# Side-chain swaps in a minibinder against a bacterial GNAT family acetyltransferase

The target is a bacterial GNAT family acetyltransferase: MIAILPYAEAQFAEVDALWRTVFPEDPPHSHAAVAIPQKLAVQRDLLLVAQEDGHVLGTIMAGYDGHRGWLYKLAVHPKARGCGIAHSLVRSAERALTDLGCTKVNLQVRDTNRDAAAFWAHMGYAVEPRISMGRTL

The starting minibinder: MLSLEEKEKLRKENKGIFRNIIAAYERVKNEESLEKLIRLFKRAYKGNPYVEAFLEFAEAAYKKYGDAEKAIGELNKKADEILEEILR

Folding the sequences together gives this model.
Amino acid sequence: MIAILPYAEAQFAEVDALWRTVFPEDPPHSHAAVAIPQKLAVQRDLLLVAQEDGHVLGTIMAGYDGHRGWLYKLAVHPKARGCGIAHSLVRSAERALTDLGCTKVNLQVRDTNRDAAAFWAHMGYAVEPRISMGRTL
Amino acid sequence: MLSLEEKEKLRKENKGIFRNIIAAYERVKNEESLEKLIRLFKRAYKGNPYVEAFLEFAEAAYKKYGDAEKAIGELNKKADEILEEILR
Repeated sequence: MIAILPYAEAQFAEVDALWRTVFPEDPPHSHAAVAIPQKLAVQRDLLLVAQEDGHVLGTIMAGYDGHRGWLYKLAVHPKARGCGIAHSLVRSAERALTDLGCTKVNLQVRDTNRDAAAFWAHMGYAVEPRISMGRTL
Repeated sequence: MLSLEEKEKLRKENKGIFRNIIAAYERVKNEESLEKLIRLFKRAYKGNPYVEAFLEFAEAAYKKYGDAEKAIGELNKKADEILEEILR
């Protein structure tokens, strides 16, 4: 039986390995050793892990800034793809955000990642006419 | 007083945390990045005395060797020491 629960500390090595596999080009500040403790310091219960028989099958990271929900780090182990795990992770994150009072969820997809864009469209997410702007602090 | 089962659960959780810290520590290149790492993990695991002890040791080890790579062996030894103390 697959369970989706908040990240447990014993899972660090498997989550780190999963993220290296799914996000091989992520910059250092997005690596598990940095991103996990940063997330736990702010919203410990919003890093969700799909697991079965003590093994990590996938993750999703949710954030609520008091105005909008945000989704990051949706990853499914290659051997577990096609089993609806990504769908379940997204719906679990949405429930967690709804419980916090969130009414709208945003995310970003690299413009080169058409498969991810199609997945999110299937989940009910729409492209919005916005210019994305950022600044490194 | 914790049962043996409870002590083993606590040991496993802290082992995961120490692995995380060591993974971040391997990338420390100067005092500034060490200070950021220490501050981050203190916030993430506030109130955990095992993590506090490990971070104090990690900071001292970097100061002693001036190089994270040279200090890693000592961090692994310290992690094992703390994890063994949990079971006592």

Every structure and outcome here is a computed prediction, and none has been measured at the bench.

## Lys12→Asn

Swapping binder Lys12 for asparagine gives a mutant that scores below the starting design, which remains the incumbent. The lysine, on helix 1, only grazes target Ala10. The mutant cannot be placed reliably on the target, and so light a contact hardly explains why.

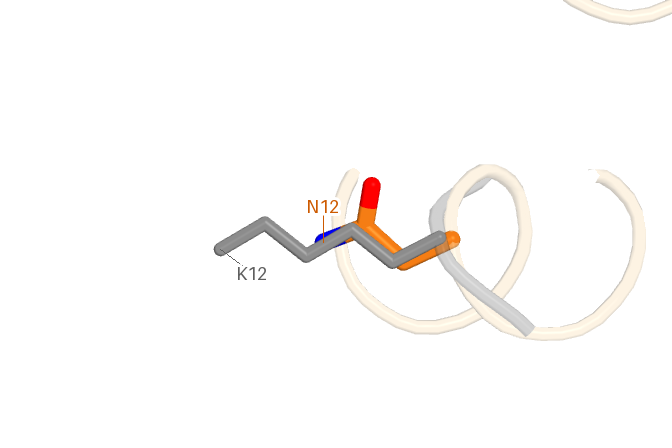
Lys12→Asn in close-up, with the old side chain gray and the new one orange; target residues, blue in close-ups, are too distant to appear here. Here and below, any dashes link polar atoms that lie close in one sampled model; the text goes by what most predictions agree on, which may be fewer bonds.

## Ile17→Tyr

Ile17→Tyr comes out far behind in the prediction. The isoleucine on binder helix 1 rests against target Glu9, whereas the mutant has no dependable binding mode. A long phenolic side chain may not fit where the compact, branched one sits.

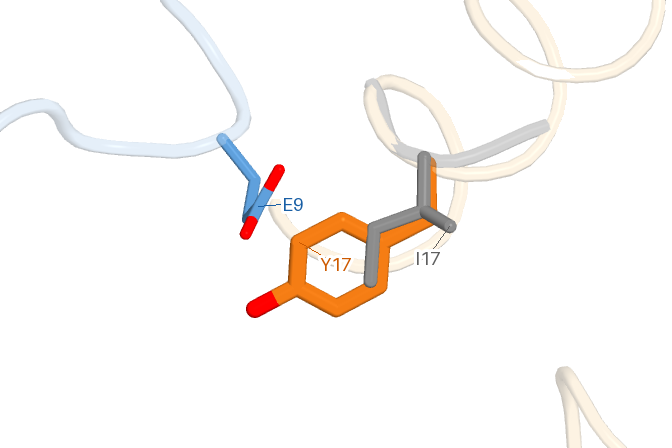
Ile17→Tyr beside target Glu9, with the mutant laid onto the incumbent's pose.

## Phe41→Trp

Phe41→Trp, on binder helix 2, is predicted to be strongly deleterious. Phenylalanine lies against target Pro37, a common pairing of aromatic and proline rings. With tryptophan the docking becomes uncertain, suggesting that aromatic character is not enough if the ring is too large.

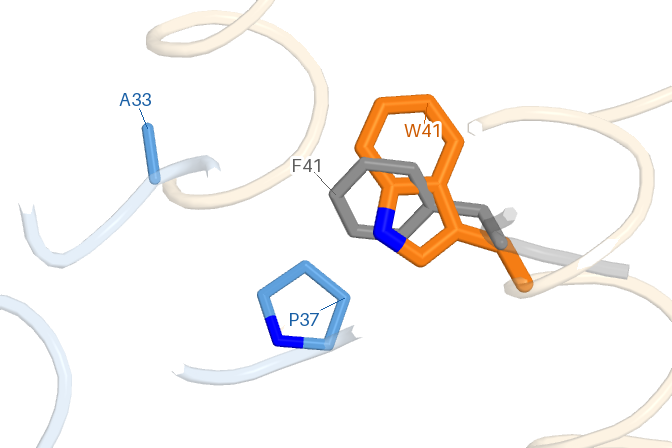
Phe41→Trp with target Ala33 and Pro37.

## Leu40→Ser

The Leu40→Ser mutant is far inferior by the score. From binder helix 2, leucine covers target Pro37 and Gln38. Small, polar serine probably cannot supply that nonpolar surface, and no convincing complex emerges.

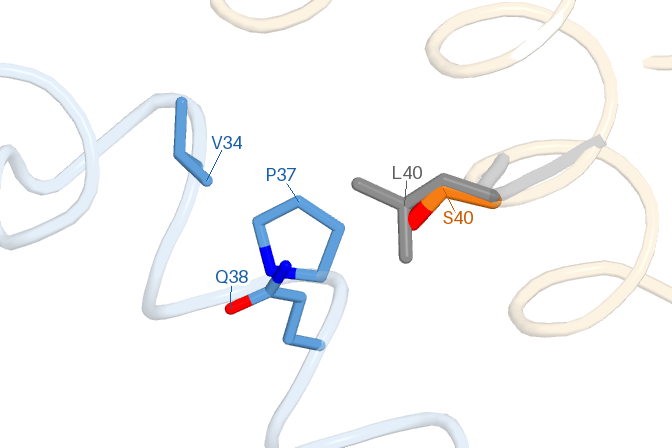
Leu40→Ser superimposed on the incumbent's pose, near target Val34, Pro37 and Gln38.

## Phe41→Val

With Phe41→Val, the binder scores far below the incumbent and has no well-defined position on the target. Valine is hydrophobic but probably too short to replace the ring against target Pro37. Together with the tryptophan result, this points to a need for a particular size and shape.

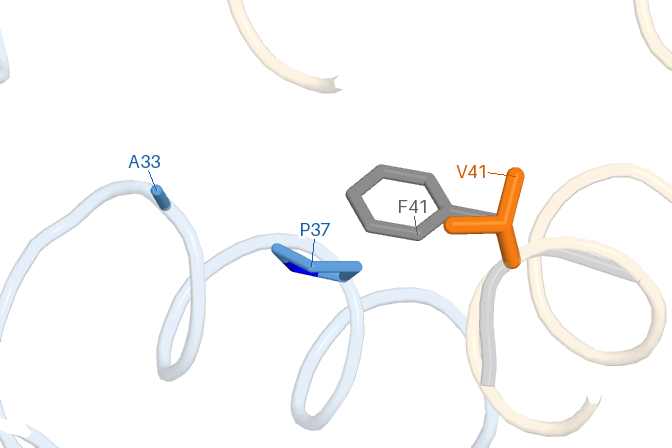
Phe41→Val laid onto the incumbent's pose, with target Ala33 and Pro37.

## Leu40→Lys

Leu40→Lys is predicted to be highly deleterious, leaving the binder's placement in doubt. Lysine has a long hydrocarbon stem, but it lacks leucine's branch and ends in a charge. Either difference could make it a poor cover for target Pro37 and Gln38.

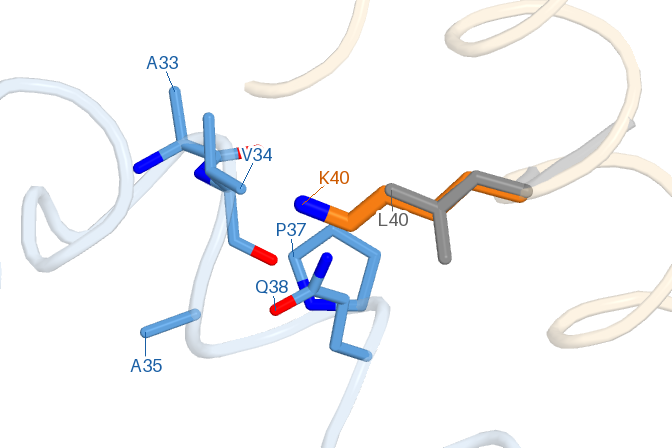
Leu40→Lys overlaid on the incumbent's pose, alongside target Ala33, Val34, Pro37 and Gln38.

## Glu13→Phe

The prediction puts Glu13→Phe far behind. This glutamate on binder helix 1 only brushes target Glu9, yet the mutant finds no trustworthy arrangement with the target. The contacts offer little explanation, though a bulky hydrophobic ring may be unwelcome beside an acidic residue.

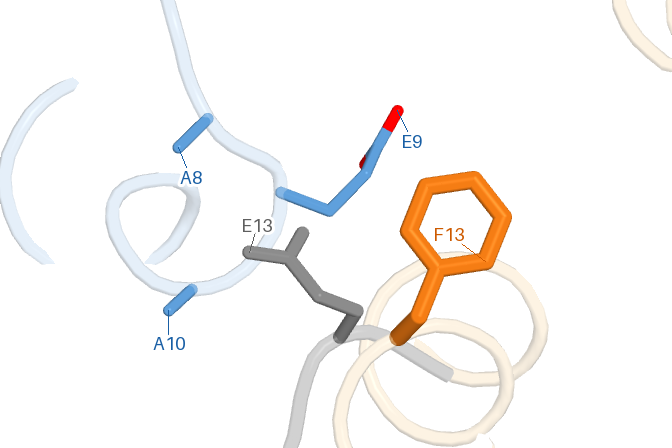
Glu13→Phe near target Ala8, Glu9 and Ala10.

## Ala44→Phe

Ala44→Phe scores far below the incumbent. Alanine on binder helix 2 nestles against target Pro37 and makes a backbone hydrogen bond to target Arg44. A phenyl ring would plausibly block such a close approach, and the mutant does not dock convincingly.

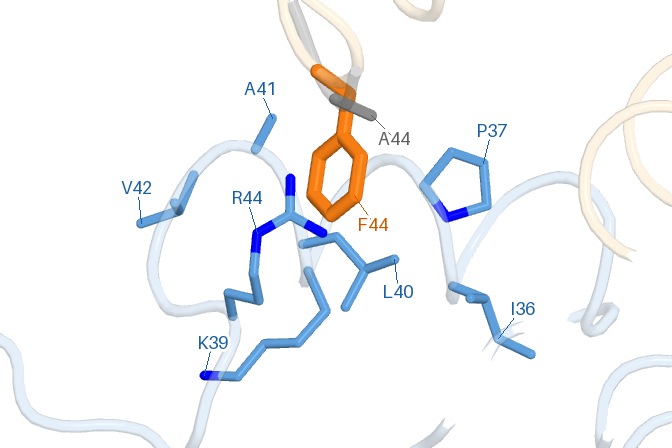
Ala44→Phe placed on the incumbent's pose, among target residues including Pro37, Leu40, Ala41 and Arg44.

## Ala23→Leu

By the score, Ala23→Leu is greatly inferior. The alanine on binder helix 1 meets target Phe12, while the leucine mutant yields no reliable complex. The target already supplies a large side chain here, so the binder may have room for little more than a methyl group.

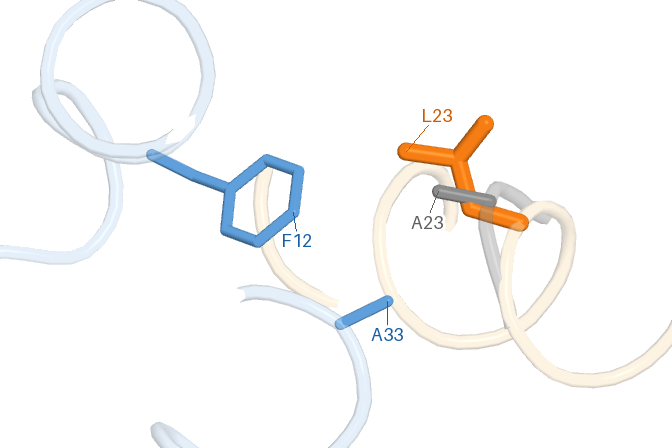
Ala23→Leu with target Phe12 and Ala33.

## Leu40→Trp

Leu40→Trp comes out far behind the starting design, still the incumbent. Leucine's fit against target Pro37 and Gln38 gives way to an uncertain placement. Since small, charged and bulky replacements all fare badly, binder position 40 seems to need a medium-sized hydrophobic group.

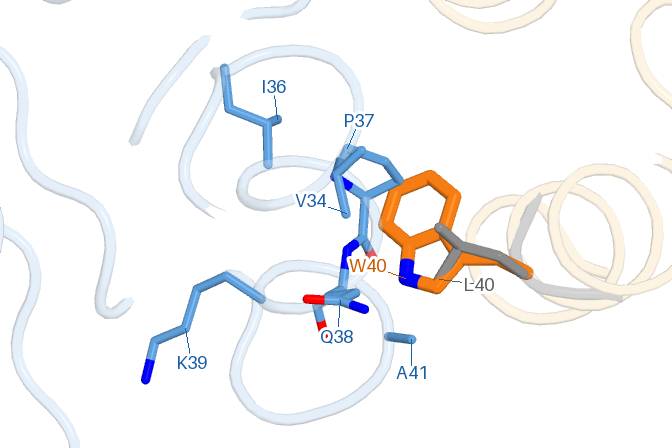
Leu40→Trp laid onto the incumbent's pose, near target Val34, Pro37, Gln38 and Ala41.

## Arg19→His

Arg19→His is predicted to be beneficial, and this mutant becomes the incumbent. Arginine on binder helix 1 only skims target Phe12 and Ala13, whereas histidine settles against both. A compact, flat ring probably suits this nonpolar patch better than a flexible, charged chain.

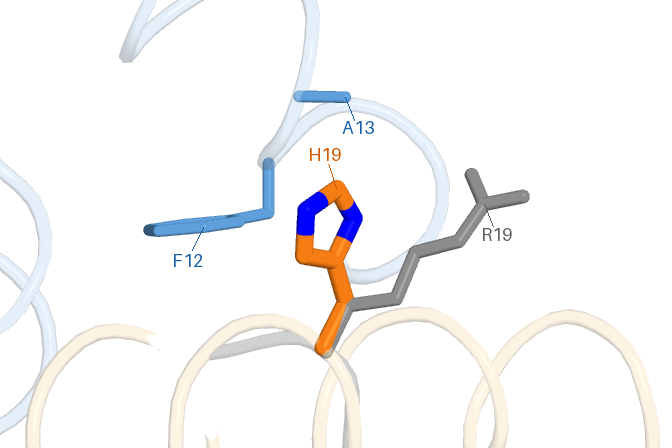
Arg19→His beside target Phe12 and Ala13.

## Met1→Gly

Adding Met1→Gly gives a mutant far superior by the score, so the incumbent now carries both Gly1 and His19. Position 1 lies in a loop at the binder's N-terminus, where neither residue makes lasting contact with the target. The contacts do not explain this gain.

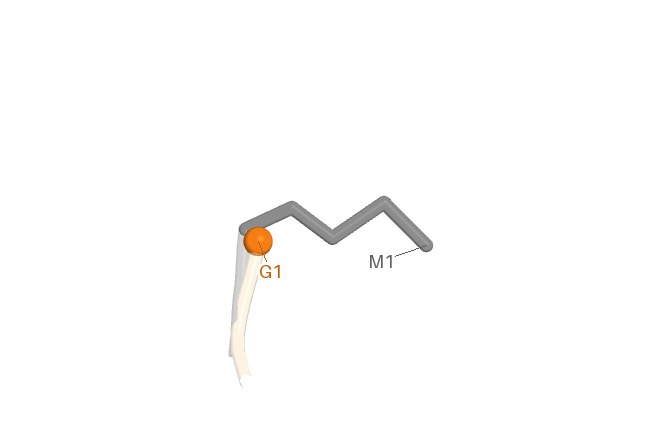
Met1→Gly, with no target residue near enough to be drawn.

## Ala24→Ser

Ala24→Ser scores far below the new incumbent. Alanine on binder helix 1 sits snugly against target Ala33, but serine keeps only a glancing contact. Although the change in size is small, a hydroxyl may be costly to accommodate against a methyl group that cannot hydrogen-bond with it.

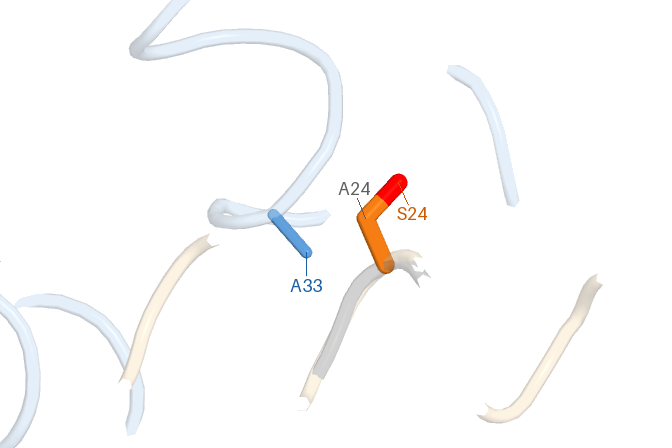
Ala24→Ser with target Ala33.

## His19→Trp

His19→Trp falls far behind in the prediction, so histidine stays. Tryptophan keeps the contact with target Ala13 but loses target Phe12, and a firmer contact between binder Lys12 and target Ala10 does not compensate. The double ring may be too large to meet both residues as histidine does.

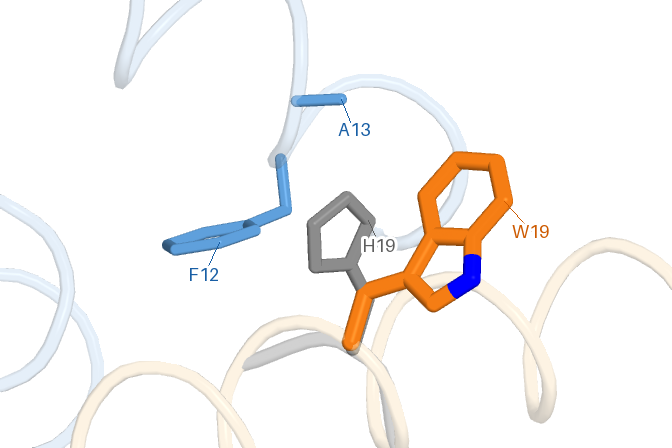
His19→Trp next to target Phe12 and Ala13.

## Gly16→Asn

The Gly16→Asn swap on binder helix 1 is predicted to be strongly deleterious. Glycine lightly touches target Glu9, Ala10 and Phe12, and asparagine grazes only Glu9. Further along the helix, binder His19 loses its hold on target Phe12 and Ala13, and binder Ala23 also parts from Phe12. The added side chain may act as a wedge, lifting its neighbours away.

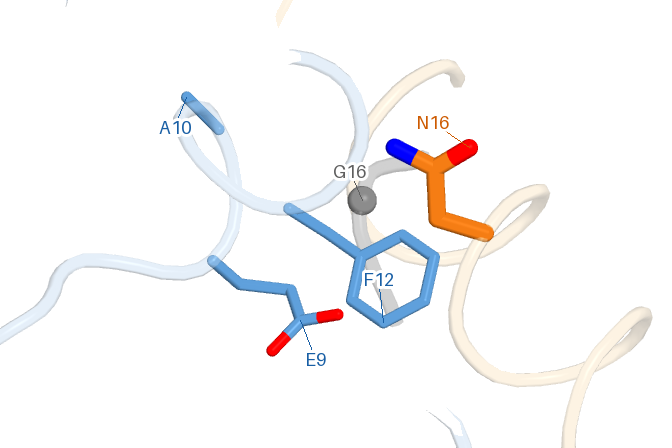
Gly16→Asn with target Glu9, Ala10 and Phe12.

## Arg43→Trp

Arg43→Trp is far inferior by the score. Arginine on binder helix 2 leans on target Ala41; tryptophan keeps that contact and also reaches target Val42. These contacts leave the drop unexplained, a reminder that touching more of the target need not improve a design.

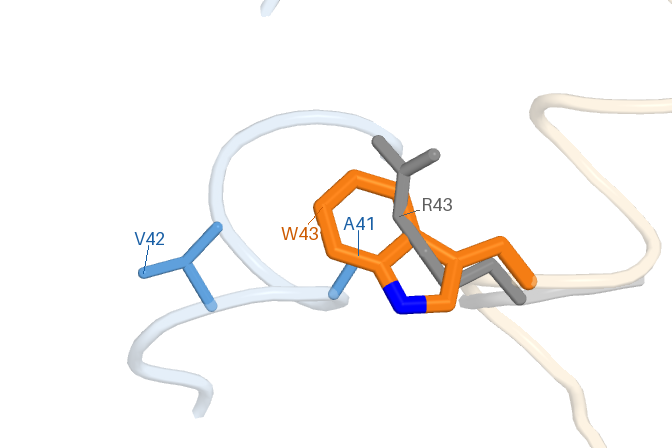
Arg43→Trp beside target Ala41 and Val42.

## Phe41→Glu

The Phe41→Glu mutant comes out far behind, with no credible bound arrangement. Glutamate puts a negative charge where the binder's ring meets nonpolar target Pro37. Like tryptophan and valine, it apparently cannot reproduce phenylalanine's fit.

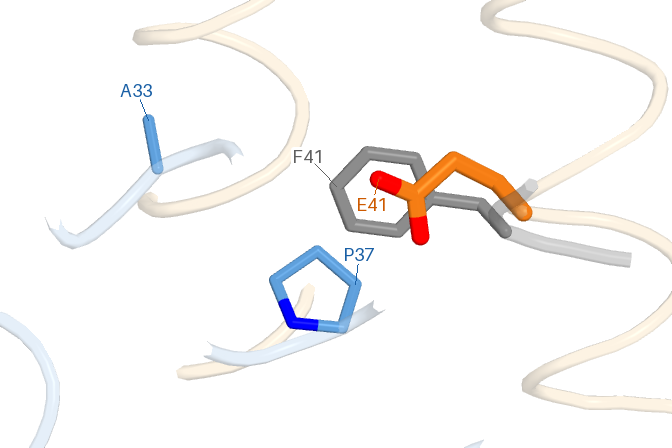
Phe41→Glu superimposed on the incumbent's pose, with target Ala33 and Pro37.

## Arg27→Tyr

Arg27→Tyr scores above the incumbent and is carried forward with Gly1 and His19. Arginine on binder helix 1 lies against target His31 and hydrogen-bonds to it, but also sits near the positive charge of target Arg20. Tyrosine retains a hydrogen bond to His31 and rests against target Val34 instead. Relief of charge repulsion and the new nonpolar contact may both contribute.

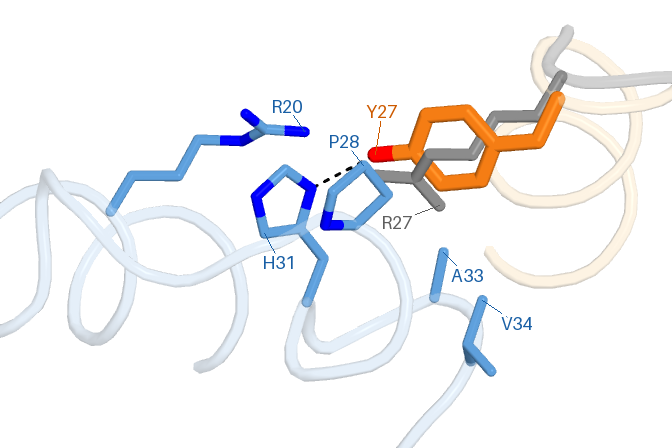
Arg27→Tyr among target Arg20, Pro28, His31, Ala33 and Val34.

## Lys12→Arg

Lys12→Arg is predicted to be roughly neutral, and the incumbent keeps its lysine. In this background binder Lys12 sits firmly against target Ala10. Arginine loosens that contact, while binder Tyr27 gains closer packing with target His31. Given the asparagine result, though on an earlier background, a long, positively charged side chain may be what suits position 12.

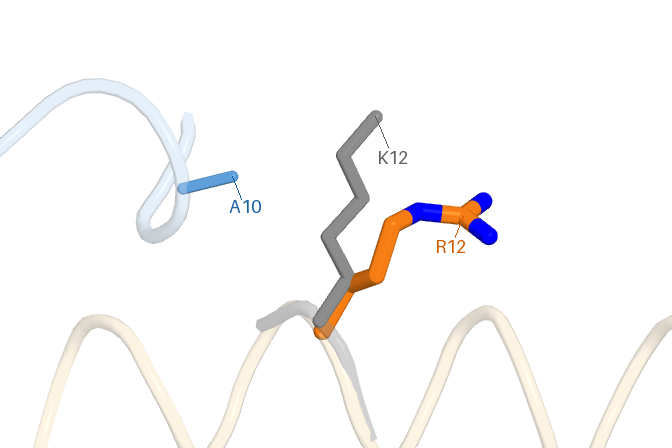
Lys12→Arg near target Ala10.

## Met1→Gly/Arg19→His/Arg27→Tyr

The best design of the series carries Met1→Gly/Arg19→His/Arg27→Tyr. It scores far above the start, and its interface is predicted with confidence.

Its sequence: GLSLEEKEKLRKENKGIFHNIIAAYEYVKNEESLEKLIRLFKRAYKGNPYVEAFLEFAEAAYKKYGDAEKAIGELNKKADEILEEILR

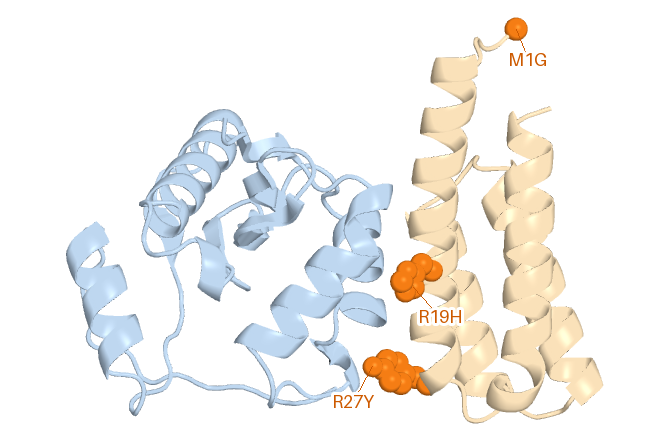
The whole final complex, with the target pale blue, the binder pale orange and the side chains that differ from the start as orange spheres.

## What this target wants from a binder

On binder helix 2, the predictions favor a closely fitted nonpolar cluster around target Pro37: medium-sized Leu40, the single ring of Phe41, and small Ala44, with its backbone hydrogen bond to target Arg44. In the following loop, binder Tyr45 hydrogen-bonds to target Glu9 and lies against target Leu40, although no swap tests its importance.

On binder helix 1, they favor small residues at Gly16, Ala23 and Ala24, branched Ile17 against target Glu9, and a compact histidine ring at position 19 against target Phe12 and Ala13. Binder Asn20, also untested, meets the same phenylalanine. Binder position 27 does better with an uncharged tyrosine that hydrogen-bonds to target His31 and touches target Val34. Lysine or arginine serves at binder position 12, while the advantage of Gly1 has no evident source in the interface.

The predictions argue against extra bulk at binder positions 16, 23 and 44, polar or charged groups at 24, 40 and 41, and a positive charge near target Arg20. They also disfavor the large aromatics tried at binder positions 13, 17, 19, 40, 41 and 43. As modelled, this target rewards a close match in shape more than a larger side chain.